The binder covered a patch built mostly from loops, with a few helical residues and several aromatic side chains, on a fucolectin tachylectin-4 pentraxin-1 domain-containing protein from oysters (Ostreidae). The binder was a nanobody of 112 residues, numbered here sequentially rather than by an antibody scheme. Every structure and outcome below came from computation, not from laboratory measurement.

Target sequence, possibly a single domain: MNIAVSKPAILSTIFYPTQKASNAVDNVINCTSGLLTAHSQEEFEPWLRIDLQAKYDVIKVTIFNRQDSYGFRLHDLQVNVGDNEQENSCGFFKGPASEGDQIVVYCASGSLGTYVLLKILSQPGEMDIFHVCEVQVIGDFKQ

Starting nanobody: EVQLVESGGGLVQAGGSLRLSCVASGITVEDEDLAWYRQPPGNERDWVATIYRGDTAYADSVKGRFTVSRDNAKNTLYLQMNSLEPEDTATYYCWDYLHKIWGQGTLVTVSS

Co-folded model of the target and the binder:
Amino acid sequence: MNIAVSKPAILSTIFYPTQKASNAVDNVINCTSGLLTAHSQEEFEPWLRIDLQAKYDVIKVTIFNRQDSYGFRLHDLQVNVGDNEQENSCGFFKGPASEGDQIVVYCASGSLGTYVLLKILSQPGEMDIFHVCEVQVIGDFKQ
Amino acid sequence: EVQLVESGGGLVQAGGSLRLSCVASGITVEDEDLAWYRQPPGNERDWVATIYRGDTAYADSVKGRFTVSRDNAKNTLYLQMNSLEPEDTATYYCWDYLHKIWGQGTLVTVSS
């Protein structure tokens, strides 16, 4: 069961105002253009955080890439699960992705938290853009 | 060399209409993420509308009144502005996302 649908989400920055974080959790997996994505500005280590609104043992995170162009921007993706006390790595995707890719990141055992954080790890001196069509999260409710 | 040249600005009464044009060279309008921005006097540039791959998006302040479109044969981006208000007074710029290139701007003045 996807626990991310319609959950509160925040981007580090937003490029066009309509490319807001909620586009990543609106259950639209077919982004035929970048205008339909959650889309950051160009910056160092851009990120998306999804508030699960309860504690889960997160099992996997599925990322749906844009279908049109620039799919390669999804690379070096660190996926963390955390709460107000700690944040730990769930998994990592090296990339780069291709247009339309469905990337599955299986979380490390014991990935407990109330939010999922997706961050592109930029090289020193580089700027990156985070954009995603949809993020799905599978996990077990823990309280 | 990528160049964007806006035209079509002018003085118009409130409630009126204008169509702005942005002629592109060095890029193919059909393939590009292209946007209109505007800069009201004494203020920062604000996003107005974007067109990319047949999709469009609009700022809330112009939704339903403005339409962005393109003519691929003329390599030109358009902004159709209807029901103009004094608050729409600004210099309007077209912008190319990939190359980060601005046009020179065209002034729109909407009088009461």

The starting sequence served as the first working design, and each variant was compared with the working design of the moment.

For the Y52->I variant, binding to the target probably deteriorated sharply. The binder's Y52, in CDR2, had packed against target S33 and L35, whereas the variant could not be placed with confidence. Isoleucine is shorter and branches near the backbone, so it may have fitted these surroundings poorly.

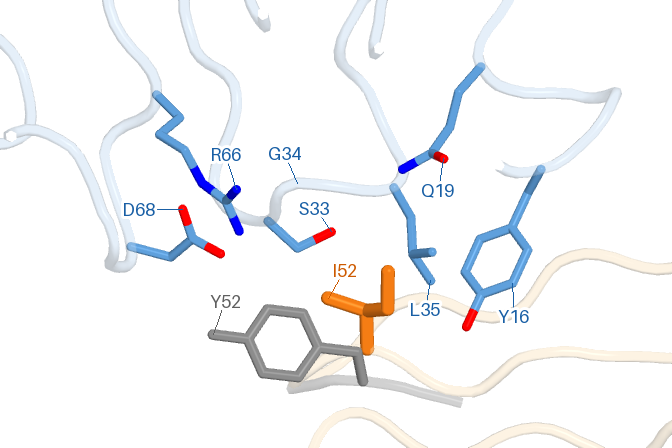
Y52->I laid onto the earlier design's pose near target S33, L35 and D68, with the old side chain gray, the new one orange and target residues blue. In every panel, a dashed line is a polar contact in that particular model; the text goes by what most predictions agree on, which may be fewer bonds.

The Y97->E variant was predicted to bind less strongly than the working design. In CDR3, Y97 had packed against target F15, H39 and R73 and hydrogen-bonded to the last two. No reliable complex emerged with glutamate, which can pair with arginine but presumably could not replace the ring's packing.

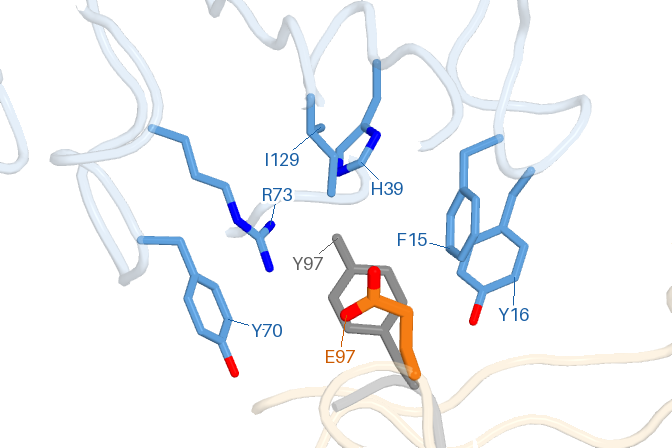
Y97->E beside target F15, H39, Y70 and R73.

For L98->V, the predicted verdict was a loss. This CDR3 leucine had rested against target Y70, and with valine the binding mode became uncertain. The shorter side chain may have struggled to reach the tyrosine.

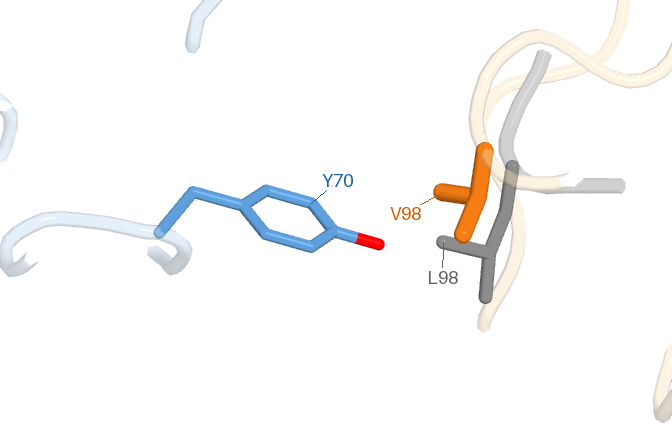
L98->V beside target Y70.

With T50->H, predicted binding fell steeply. T50, in CDR2, had sat against both Y16 and L35 of the target. The variant had no dependable pose, perhaps because an imidazole ring needed more room than those residues allowed.

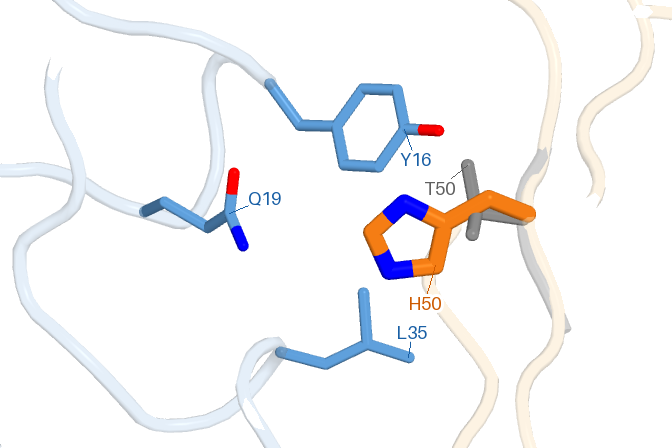
T50->H laid onto the earlier design's pose near target Y16 and L35.

The L98->E variant seemed, in the model, to bind more strongly than the working design. Where leucine had packed against target Y70, glutamate only grazed it, so this contact did not explain the gain. A long, polar side chain may simply have suited the spot better. E98 was carried forward.

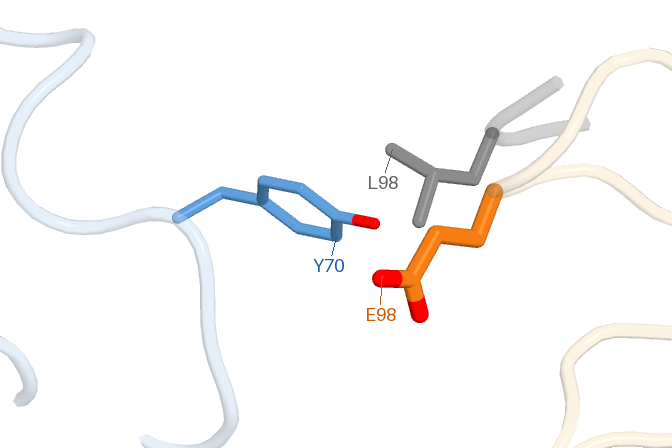
L98->E beside target Y70.

Y97->E was tried again, now alongside E98, and the predicted verdict was a large loss. In this background Y97 had packed against target F15, H39 and Y70, with hydrogen bonds to H39 and R73. Glutamate again left the complex poorly defined. Besides removing the ring, it put two negative charges side by side, which may have added to the cost.

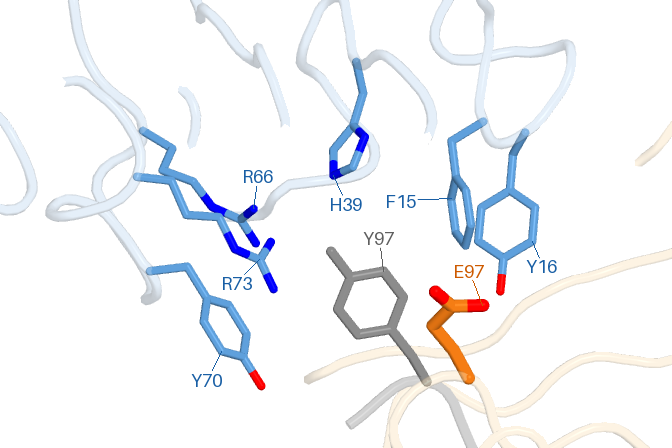
Y97->E beside target F15, H39, Y70 and R73.

For the Y52->S variant, binding probably weakened greatly. Y52 by now donated a hydrogen bond to target D68 as well as packing against S33 and L35. The serine variant yielded no trustworthy arrangement, suggesting that this working design relied on contacts that so short a side chain could not supply.

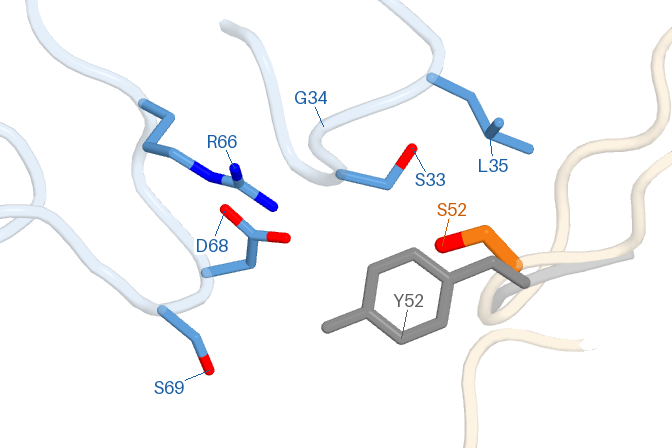
Y52->S laid onto the earlier design's pose near target S33, L35 and D68.

The T50->F variant was expected to bind far less strongly than the working design. Threonine's contacts with target Y16 and L35 gave way to an uncertain pose. Phenylalanine often pairs well with such residues, but here its bulk probably outweighed that advantage.

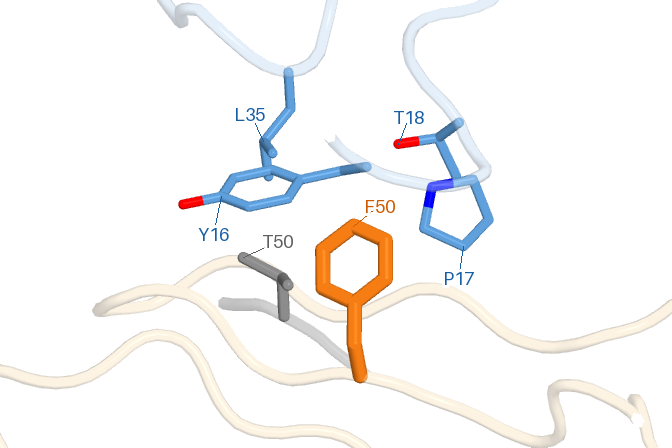
T50->F beside target Y16, P17, T18 and L35.

R53->P drew a predicted verdict of heavy loss. In the working design this CDR2 arginine only brushed target T32, S33, D68 and S69, yet the proline variant could not be positioned reliably. Such light contacts hardly explained the result. Proline restricts the backbone and may have distorted the loop.

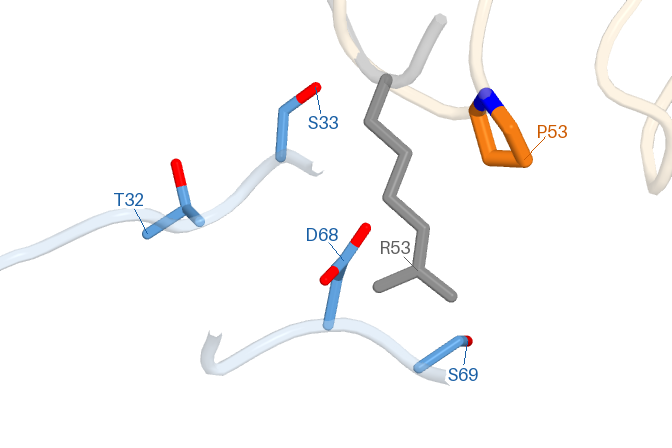
R53->P beside target T32, S33, D68 and S69.

With W95->I, modelled binding deteriorated severely. The CDR3 tryptophan had packed against target F15, and no convincing complex formed without it. Isoleucine kept the hydrophobic character, so the missing feature was probably the broad aromatic face.

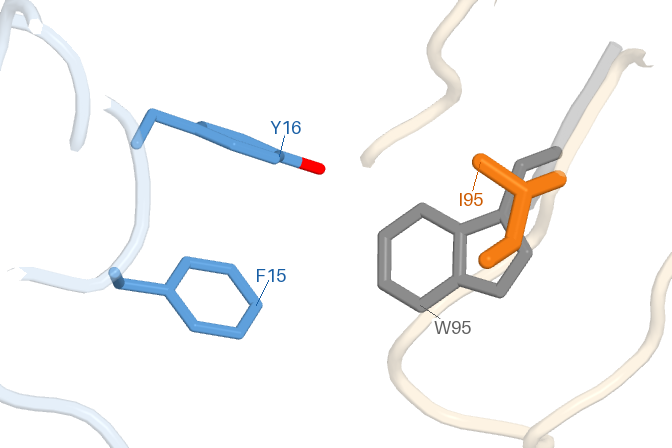
W95->I beside target F15 and Y16.

The D33->S variant was predicted to bind much less strongly than the working design. D33, in CDR1, had both touched and hydrogen-bonded to target Y16, while the variant's placement was unresolved. Serine is shorter and uncharged, and was probably a poorer partner for the tyrosine than a carboxylate.

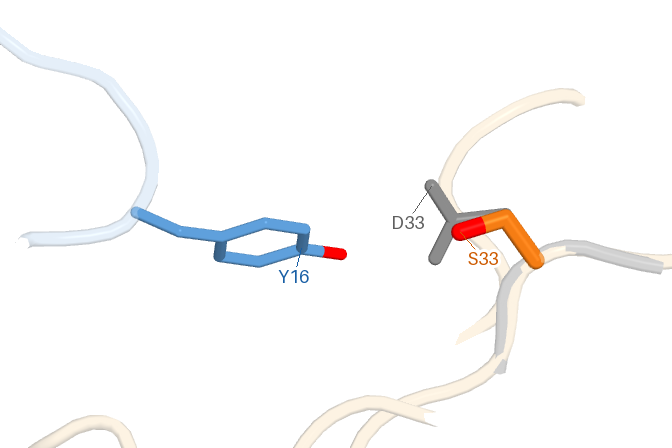
D33->S laid onto the earlier design's pose near target Y16.

For Y52->V, the computed verdict was a large loss. Valine replaced a ring that had met target S33, L35 and D68, and no firm pose resulted. With less reach and no hydroxyl, it probably could not maintain those contacts.

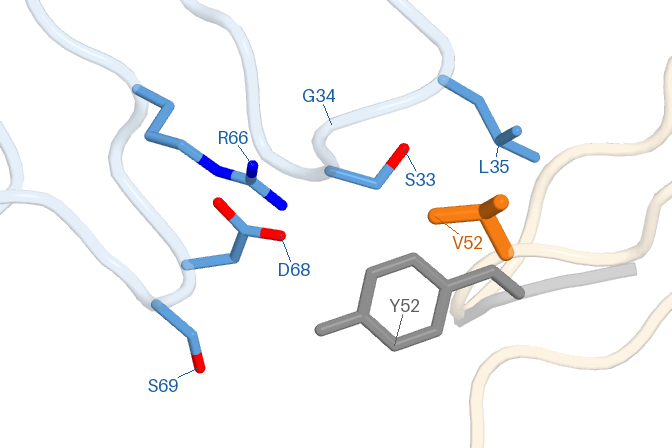
Y52->V laid onto the earlier design's pose near target S33, L35 and D68.

For the T50->I variant, binding probably declined sharply. The threonine had lain against target Y16 and L35, and its replacement left the pose in doubt. Isoleucine keeps threonine's branching but is larger and lacks the hydroxyl. Together with histidine and phenylalanine, it suggested a site that favored a small polar residue.

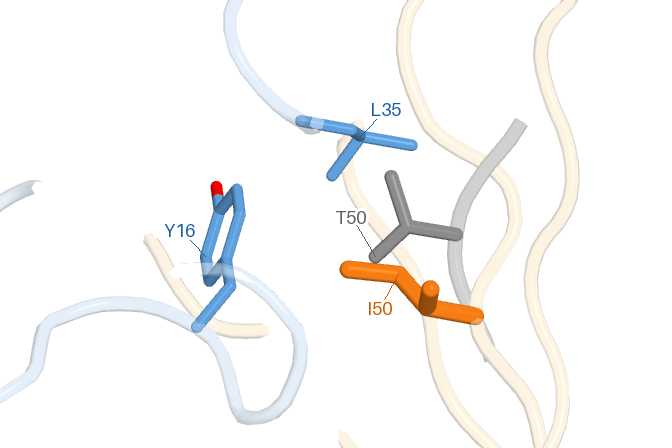
T50->I beside target Y16 and L35.

The Y97->P variant appeared in the prediction to bind less strongly than the working design. Proline still packed against target F15, but lost tyrosine's packing with H39 and Y70 and its hydrogen bonds to H39 and R73. In CDR2, binder D55 gained packing against target S33 as Y52 lost it. Retaining the F15 contact apparently could not make up for the rest.

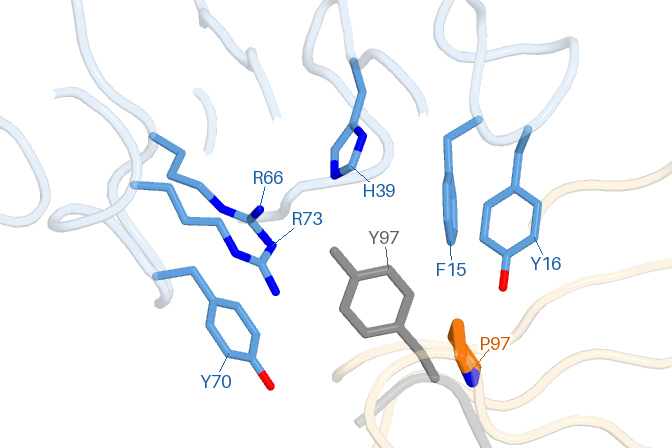
Y97->P beside target F15, H39, Y70 and R73.

Y52->L received a predicted verdict of large loss. Tyrosine's packing on target S33 and L35 and its bond to D68 were exchanged for an ill-defined complex. Like isoleucine and valine, leucine suggested that hydrophobic character alone was not enough here.

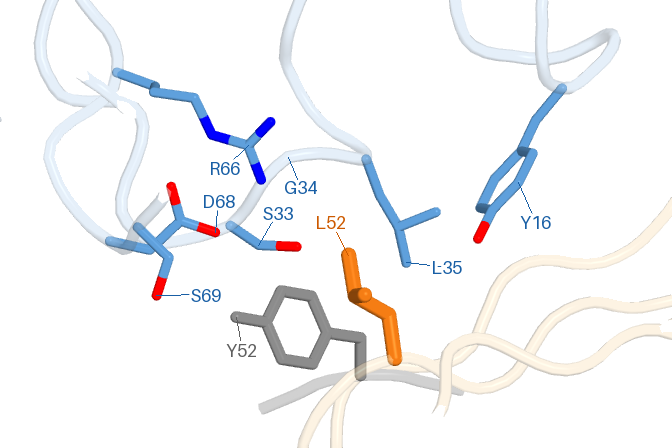
Y52->L beside target S33, L35 and D68.

With D33->E, binding to the target probably improved. Glutamate kept the hydrogen bond to target Y16, though not aspartate's packing against it. Elsewhere, binder T50 gained a hydrogen bond to Y16 and E98 gained one to Y70, while A35 lost its packing on Y16 and Y52 lost its bond to D68. The extra methylene may have let the nanobody settle into a position with better polar contacts. E33 joined E98 in the working design.

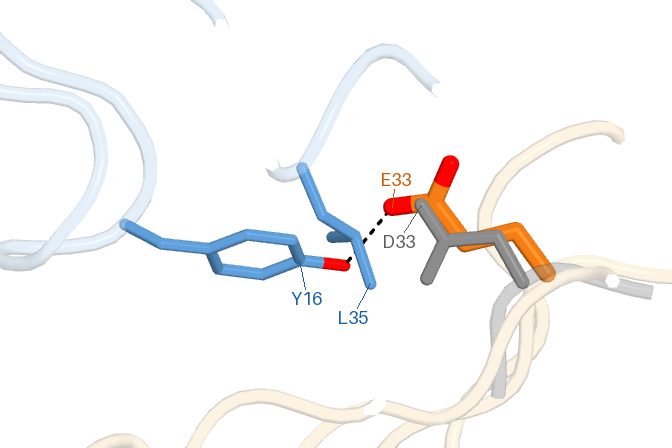
D33->E beside target Y16 and L35.

For E98->P, the predicted verdict was a loss. Glutamate had hydrogen-bonded to target Y70, whereas proline barely reached it, and binder Y97 also lost its hydrogen bond to target H39. Proline has no polar side-chain group and may also have stiffened CDR3 unfavorably. E98 stayed in the working design.

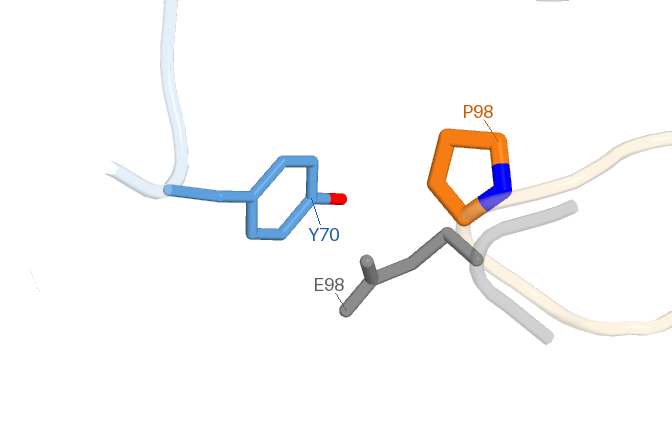
E98->P beside target Y70.

The Y52->S variant, remade with E33 present, was predicted to bind more strongly than the working design. Y52 had been packing only against target L35, and serine preserved that contact. Binder D55 gained a hydrogen bond to target T32 and packing against L36, and binder A57 gained packing against L35. Removing a now underused ring plausibly let CDR2 draw closer. The same edit had been a large predicted loss earlier, and the two backgrounds differed only by D33->E, so its value depended on that change. S52 was kept.

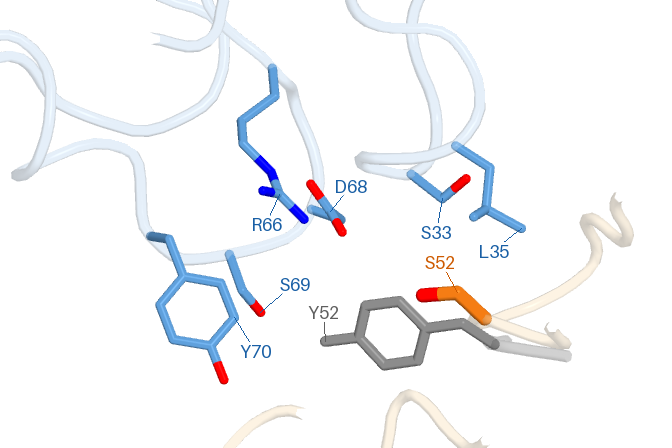
Y52->S beside target S33, L35, D68 and S69.

The best design overall carried D33->E + Y52->S + L98->E. It was predicted to bind far better than the starting nanobody, with a confidently modelled interface.

Final nanobody: EVQLVESGGGLVQAGGSLRLSCVASGITVEDEELAWYRQPPGNERDWVATISRGDTAYADSVKGRFTVSRDNAKNTLYLQMNSLEPEDTATYYCWDYEHKIWGQGTLVTVSS

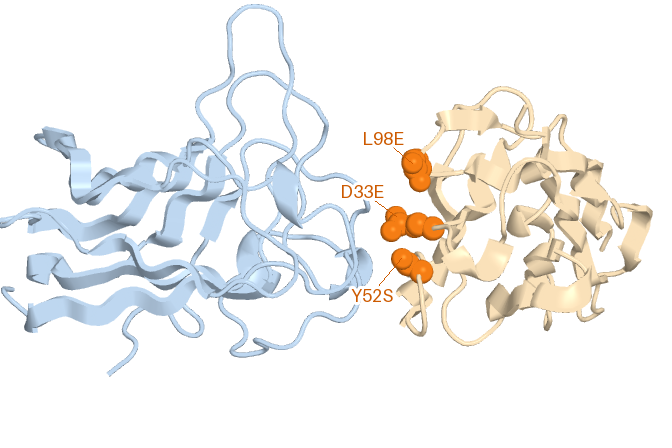
The whole final complex, with the target pale blue, the binder pale orange and the side chains that differ from the start as orange spheres.

The predictions favored a binder that surrounded target Y16 with a carboxylate at position 33, preferably glutamate, a small hydroxyl-bearing residue at 50, and the untested framework W47, which also covered P17 and T18. They favored aromatic residues in CDR3: W95 against target F15, and Y97 packing on F15, H39 and Y70 while hydrogen-bonding to H39 and R73. Glutamate at 98 was the preferred partner for Y70. In CDR2, serine at 52 was favored only once E33 was present, with D55 and A57 meeting the target's T32, S33, L35 and L36, and R53 bonding to S69. The predictions disfavored larger residues at 50, branched hydrophobic ones at 52 (tested only alongside D33), serine at 33, valine at 98, loss of the rings at 95 or 97, and proline at 53, 97 or 98.